The target is the bacterial HTH-type transcriptional repressor CzrA.

Target sequence: MTQGPERHAIPSDDALALVADRFRALADPLRLRLLRELMDGERSVQELVSRTGILQPSVSKHLAVLRAEGIVLRRPRGASVFYSIADPSVLELCEIVCRGLERRLSGHLEALSRPATRRSARR

Starting binder: NLRELFDEFEAKANEWFEARKRIKEGDLSEEEKEALLKELNEAFPNSSQMLQLQIEDIMLESDDEEDKEIGREFDRLFDRIMDAY

Co-folded model of the target and the binder:
Amino acid sequence: MTQGPERHAIPSDDALALVADRFRALADPLRLRLLRELMDGERSVQELVSRTGILQPSVSKHLAVLRAEGIVLRRPRGASVFYSIADPSVLELCEIVCRGLERRLSGHLEALSRPATRRSARR
Amino acid sequence: NLRELFDEFEAKANEWFEARKRIKEGDLSEEEKEALLKELNEAFPNSSQMLQLQIEDIMLESDDEEDKEIGREFDRLFDRIMDAY
């Protein structure tokens, strides 16, 4: 068995379908907002509702989609239900994509802002 | 079982639909209708959340064809609920 040019085997066509399902779970702005709120740790459904403004039934349904793909875990705790990130590699992927977009947008803002001060407020 | 959980959830949703209809058809100002609908729309999710979670857990884990059919019924009802909001 020869060692390939990469450390990982190229996925089969069947494995690509599974990979696509995981990306499909991430391809929704509301689910990305929920994941963003979970970056700093575990949160209850009610906290996610309060922080995102997404209606509670929709929060629960989106979290179920993420849970089905192993992206989040659900943990009952008394009368509340908590969610947390199960697969930290998903956060890394999302962060890479977000940073790339931010660099592109910052370049556009910087080009428009000359010769203004270089301080941009971040909130 | 899933049929029993769904029937209970559907009953709660139907009560919510009817309560919304009574408010909208009532002889109230638009501001009074808006306030009552806001309260109702907050109460329904709180009372039905655990049923929703139980239904979704079973739907995601079951390969049973009857459960898949109930899952499609649930998805259709959920769409109606979200459209009403």

Nothing here has been tested at the bench: all structures and changes in binding are a model's predictions.

## Design 1: F78R

The starting binder is the first template. Its F78, on helix 3, packs against the target's P57 and K61. What does F78R do?

Result: Predicted affinity falls steeply, and no reliable pose emerges. This arrangement may depend on the ring's nonpolar contact.

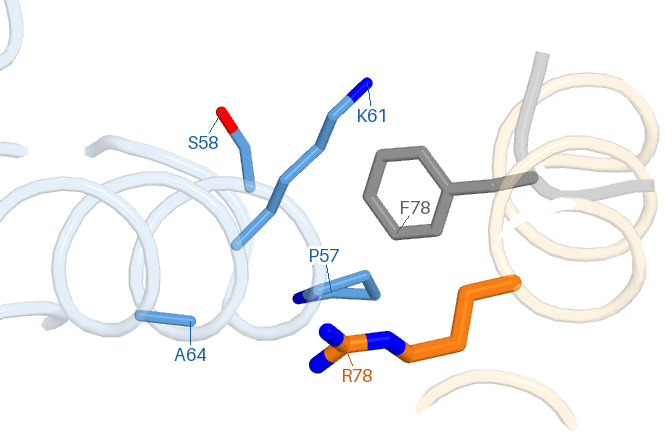
F78R beside the target's P57, S58, K61 and A64, with the old side chain gray, the new one orange and target residues blue. Only one of the repeated predictions is pictured each time, with dashes for its possible hydrogen bonds; a bond that most other predictions lack is treated as absent in the text.

## Design 2: F78Q

Can a neutral amide, through F78Q, replace that ring against the target's P57 and K61?

Result: The design ranks worse, with an uncertain pose. Glutamine adds no charge, so losing the ring probably matters in itself here.

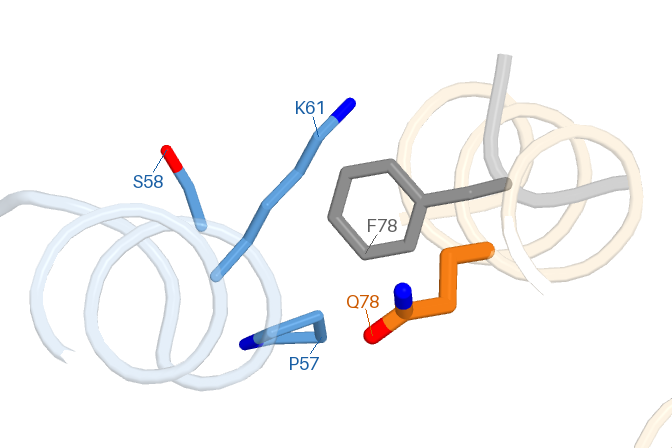
F78Q with the target's P57, S58 and K61.

## Design 3: D57E

On binder helix 2, D57 forms salt bridges with the target's R67 and R74. D57E keeps the charge and adds one carbon. Does length matter?

Result: Computed binding drops sharply, and the binder cannot be placed reliably. Pairing with both arginines may require aspartate's shorter reach.

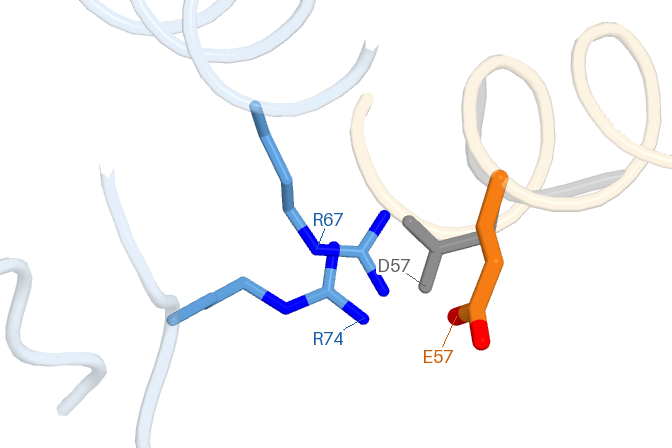
D57E, overlaid on the template's pose, with the target's R67 and R74.

## Design 4: N46D/L53N/D57M/F78Y

In the template, N46 grazes the target's Q46 and Q56, L53 packs on its V81, D57 pairs with its R67 and R74, and F78 meets its P57 and K61. How does N46D/L53N/D57M/F78Y fare?

Result: It ranks far worse and has no dependable pose. Losing the acid at 57 is a plausible cause, but the four mutations cannot be separated.

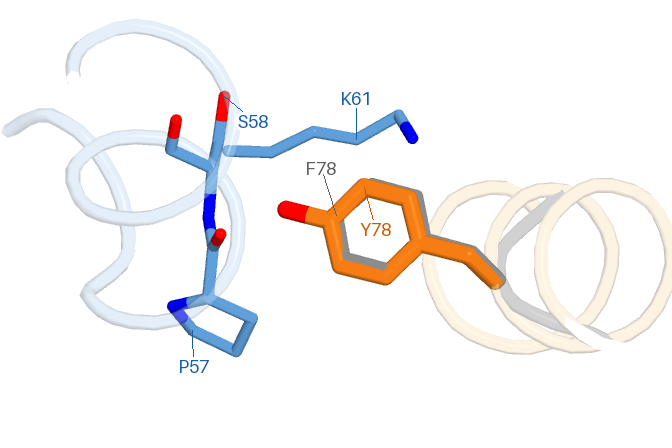
F78Y, overlaid on the template's pose, with the target's P57, S58 and K61.

## Design 5: N46Q/D57H/L60D/F78N

Binder L60 rests on the target's A64 and A68. What if it changes along with the peripheral N46, the salt-bridging D57 and the packing F78, in N46Q/D57H/L60D/F78N?

Result: The combination is expected to reduce affinity greatly, and its pose is unresolved. It removes a bridging acid and two nonpolar side chains, any of which could contribute.

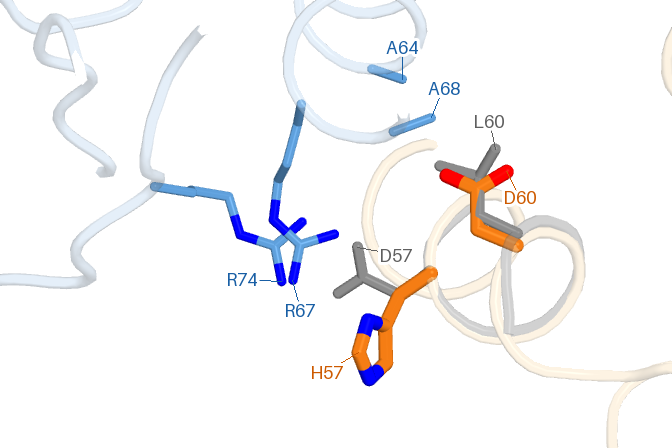
L60D and D57H, overlaid on the template's pose, with the target's A64, R67, A68 and R74.

## Design 6: E56K

E56, on binder helix 2, packs against the target's A64. What follows when E56K reverses its charge?

Result: Predicted affinity plunges, leaving no trustworthy pose. The target presents K61, R67 and R74 on this face, and they probably repel another positive charge.

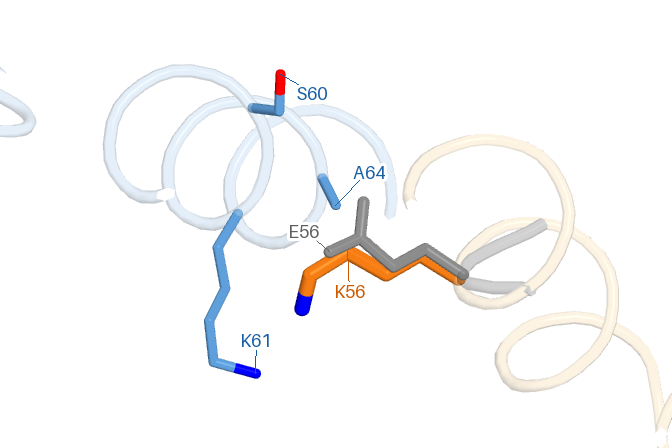
E56K, overlaid on the template's pose, with the target's S60, K61 and A64.

## Design 7: L53F

Binder L53, also on helix 2, touches the target's V81 in a strand. How does the aromatic ring of L53F compare?

Result: Computed binding goes down. The pose is too uncertain for contacts to explain why.

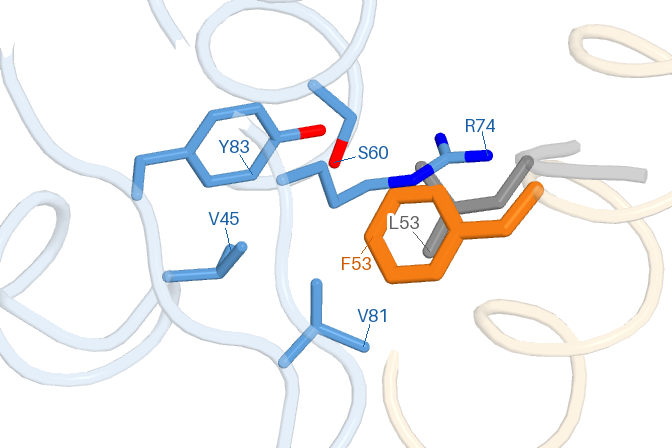
L53F with the target's V45, S60, R74, V81 and Y83.

## Design 8: E56D

E56D shortens the binder acid that lies against the target's A64. Is charge alone enough?

Result: This design ranks worse, without a settled pose. The position seems to need glutamate's length.

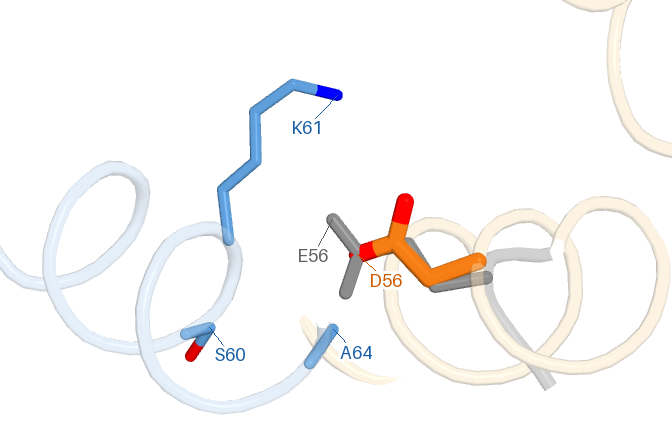
E56D with the target's S60, K61 and A64.

## Design 9: M82I

M82, on binder helix 3, packs against the target's loop residue L55. What happens when M82I makes it branched and less flexible?

Result: Predicted affinity rises, and this becomes the template. The pose shifts, with I82 packing on the target's P57, S58 and K61; its compact shape may suit that helix surface.

Binder Q49 trades a hydrogen bond to the target's Q56 for packing on V81, and binder Q52 moves its hydrogen bond from the target's P57 backbone to S60. Binder L53 gains a backbone hydrogen bond with the target's R74, while binder P45 leaves the target's P57.

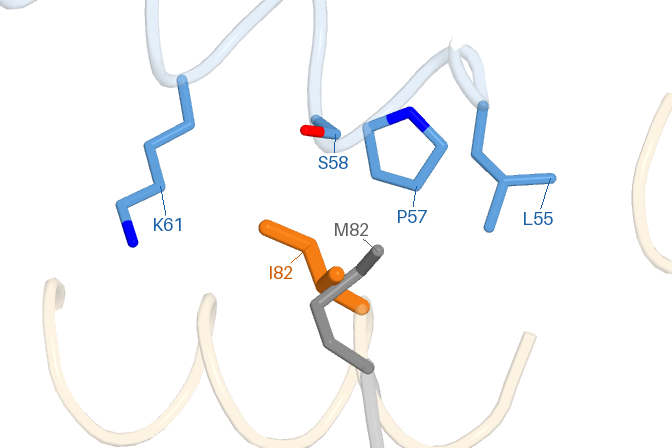
M82I with the target's L55, P57, S58 and K61.

## Design 10: E56N

In the new template, E56 forms a salt bridge with the target's R74. Can the short, neutral amide of E56N stand in?

Result: It ranks far worse, and no clear pose is found. Asparagine gives up both charge and reach, probably losing the link to the arginine.

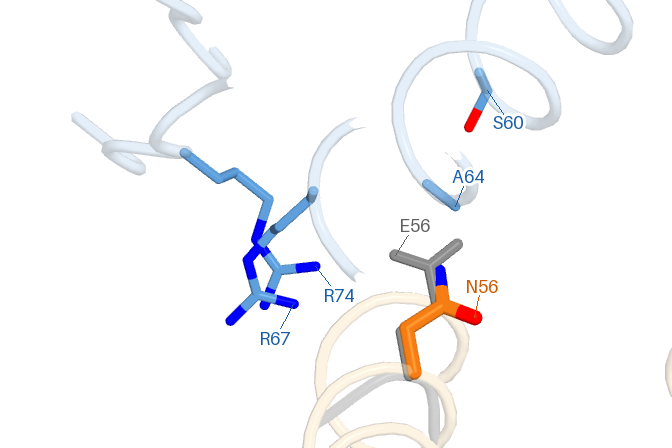
E56N, overlaid on the template's pose, with the target's S60, A64, R67 and R74.

## Design 11: L53Y

Binder L53 now packs on the target's R74 and P76, besides making the backbone hydrogen bond with R74. What does L53Y bring?

Result: Computed binding is about level, so the template keeps leucine. Y53 packs on the target's R74 and V81, but the hydrogen bond and P76 contact disappear, and binder Q49 stops packing on V81. Gains and losses appear to cancel.

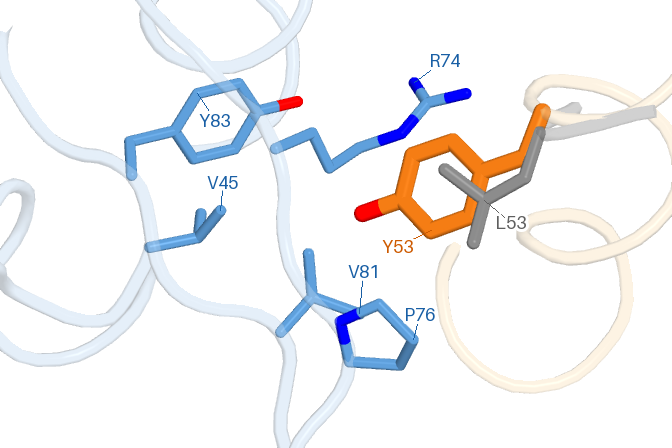
L53Y with the target's V45, R74, P76, V81 and Y83.

## Design 12: L53V/L60M/F78H/I81L

The template's L53 meets the target's R74 and P76, and its L60 meets A68. Its F78 lies on the target's P57 and K61, and its I81 just brushes P57. Where does L53V/L60M/F78H/I81L land?

Result: Predicted affinity falls a long way, and the pose is unreliable. Reshaping several packing residues may spoil the fit, though no single one can be blamed.

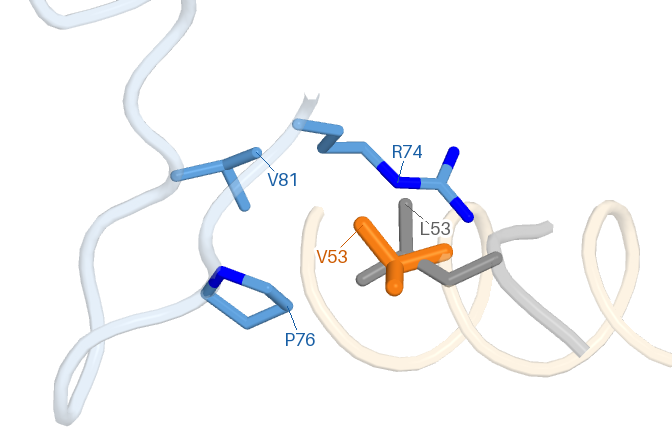
L53V with the target's R74, P76 and V81.

## Design 13: P45Y/M50G/L53Y/L60I

Along binder helix 2, P45 packs on the target's Q56, M50 has no lasting contact, L53 meets the target's R74 and P76, and L60 its A68. What comes of P45Y/M50G/L53Y/L60I?

Result: The set is expected to enhance affinity, and all four mutations enter the template. Y45 packs on the target's Q56, Y53 on R74 and V81, and I60 on A68; G50 makes no steady contact. Binder E56 gains packing on the target's A64, while binder Q49 and Q52 lose their packing on V81 and hydrogen bond to S60, respectively.

L53Y alone was neutral, so the gain presumably involves the other mutations, singly or in combination.

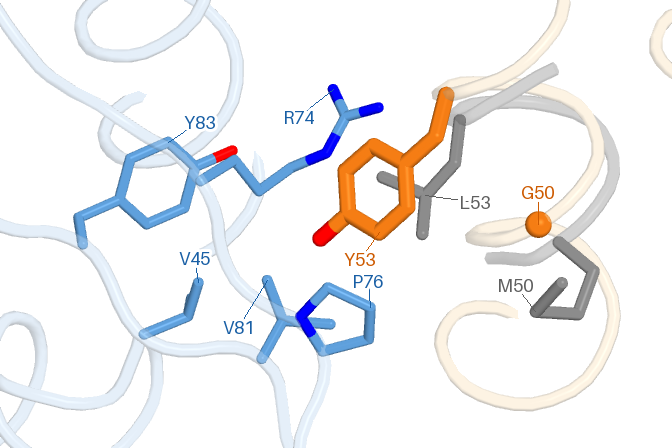
L53Y and M50G with the target's V45, R74, P76, V81 and Y83.

## Design 14: E56Q

Binder E56 now both packs on the target's A64 and pairs with its R74. E56Q keeps the length and removes the charge. What is that charge worth?

Result: The ranking is essentially unchanged, and the template retains glutamate. Q56 of the binder still packs on A64 and reaches R74 with a hydrogen bond. Given the losses with aspartate and asparagine on earlier templates, reach appears to matter more than negative charge.

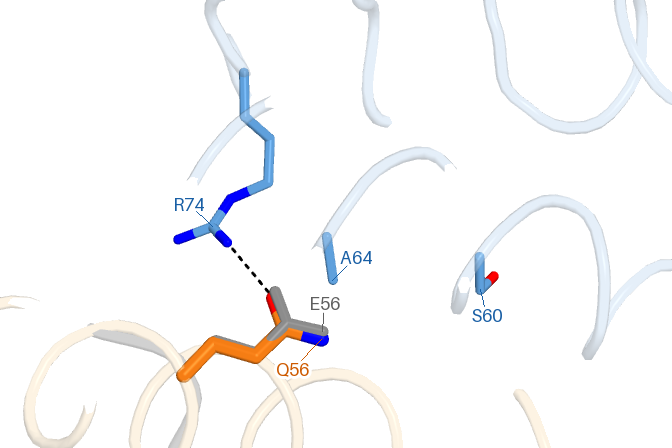
E56Q with the target's S60, A64 and R74.

## Design 15: Y45L/Q49M/D79Q/Y85I

Binder Y45 packs on the target's Q56, and Q49 skims its A79 and V81. Binder D79 forms a salt bridge with the target's K61, and the terminal Y85 covers its L55 and P57. How does Y45L/Q49M/D79Q/Y85I compare?

Result: Computed binding goes down heavily, with no credible pose. Two rings and a salt bridge are removed together, so their separate costs are unknown.

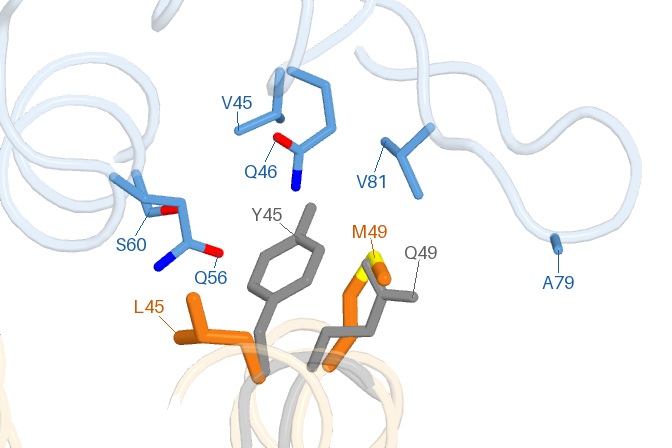
Y45L and Q49M, overlaid on the template's pose, with the target's V45, Q46, Q56, S60, A79 and V81.

## Design 16: Q52Y

Q52, on binder helix 2, now makes only slight contact with the target's S60. What does the larger side chain of Q52Y do there?

Result: The design ranks far worse, and its placement is uncertain. There may be too little room for a ring against the target's helix.

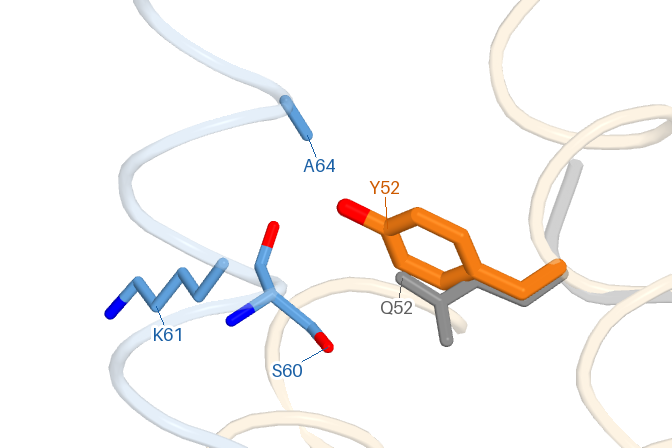
Q52Y, overlaid on the template's pose, with the target's S60, K61 and A64.

## Design 17: F78R

Binder F78 still packs on the target's P57 and K61. What does F78R, the mutation from design 1, do on this template?

Result: Predicted affinity rises, and the mutation is kept. R78 packs on the target's K61, presumably through the carbon portions of both side chains, and no longer on P57. With binder I82 now covering P57, the ring may be dispensable, although the contacts do not explain why arginine does better.

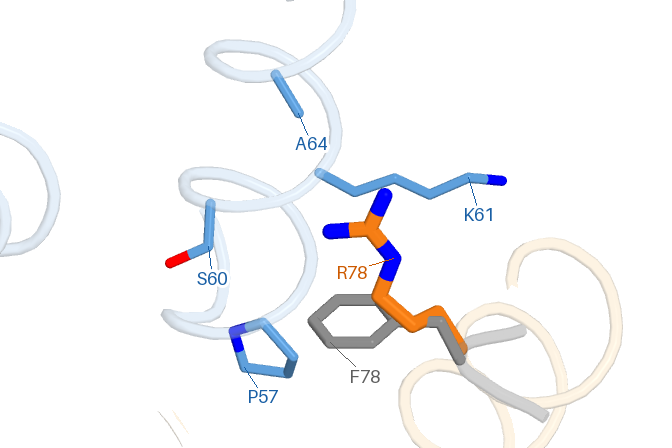
F78R with the target's P57, S60, K61 and A64.

## What the target wants

The best design is design 17, which carries P45Y/M50G/L53Y/L60I/F78R/M82I. It ranks far better than the start, and its interface is predicted with confidence.

Final binder: NLRELFDEFEAKANEWFEARKRIKEGDLSEEEKEALLKELNEAFYNSSQGLQYQIEDIMIESDDEEDKEIGREFDRLRDRIIDAY

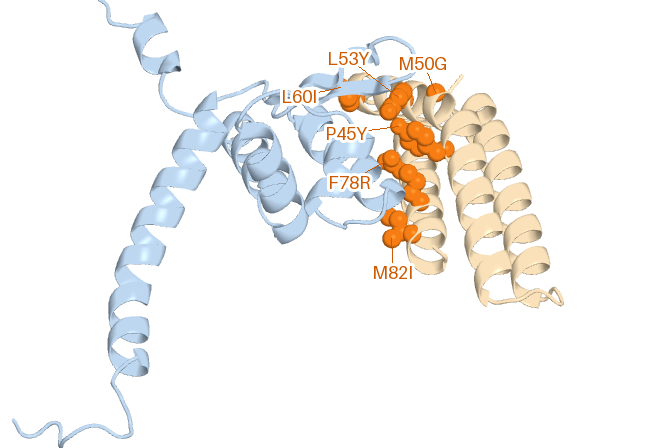
The final complex, with the target pale blue, the binder pale orange and side chains that differ from the start as orange spheres.

The predictions favor a binder that meets the target's basic residues with well-placed polar groups. Binder position 57 prefers aspartate, bridging the target's R67 and R74. Position 56 needs the reach of glutamate or glutamine to touch the target's A64 and R74. Binder D79 pairs with the target's K61, though it is never varied alone.

Packing completes the modelled interface. The clearest gain comes from isoleucine at binder position 82, against the target's P57, S58 and K61. Binder Y45 lies on the target's Q56, Y53 on R74 and V81, I60 on A68, and Y85 on L55 and P57, but none of these has been shown to help by itself.

The predictions argue against lengthening binder D57, a short or positive side chain at 56, and tyrosine at 52. Position 78 depends on context: phenylalanine is favored in the starting pose, and arginine only once the pose has shifted and the other retained mutations are in place.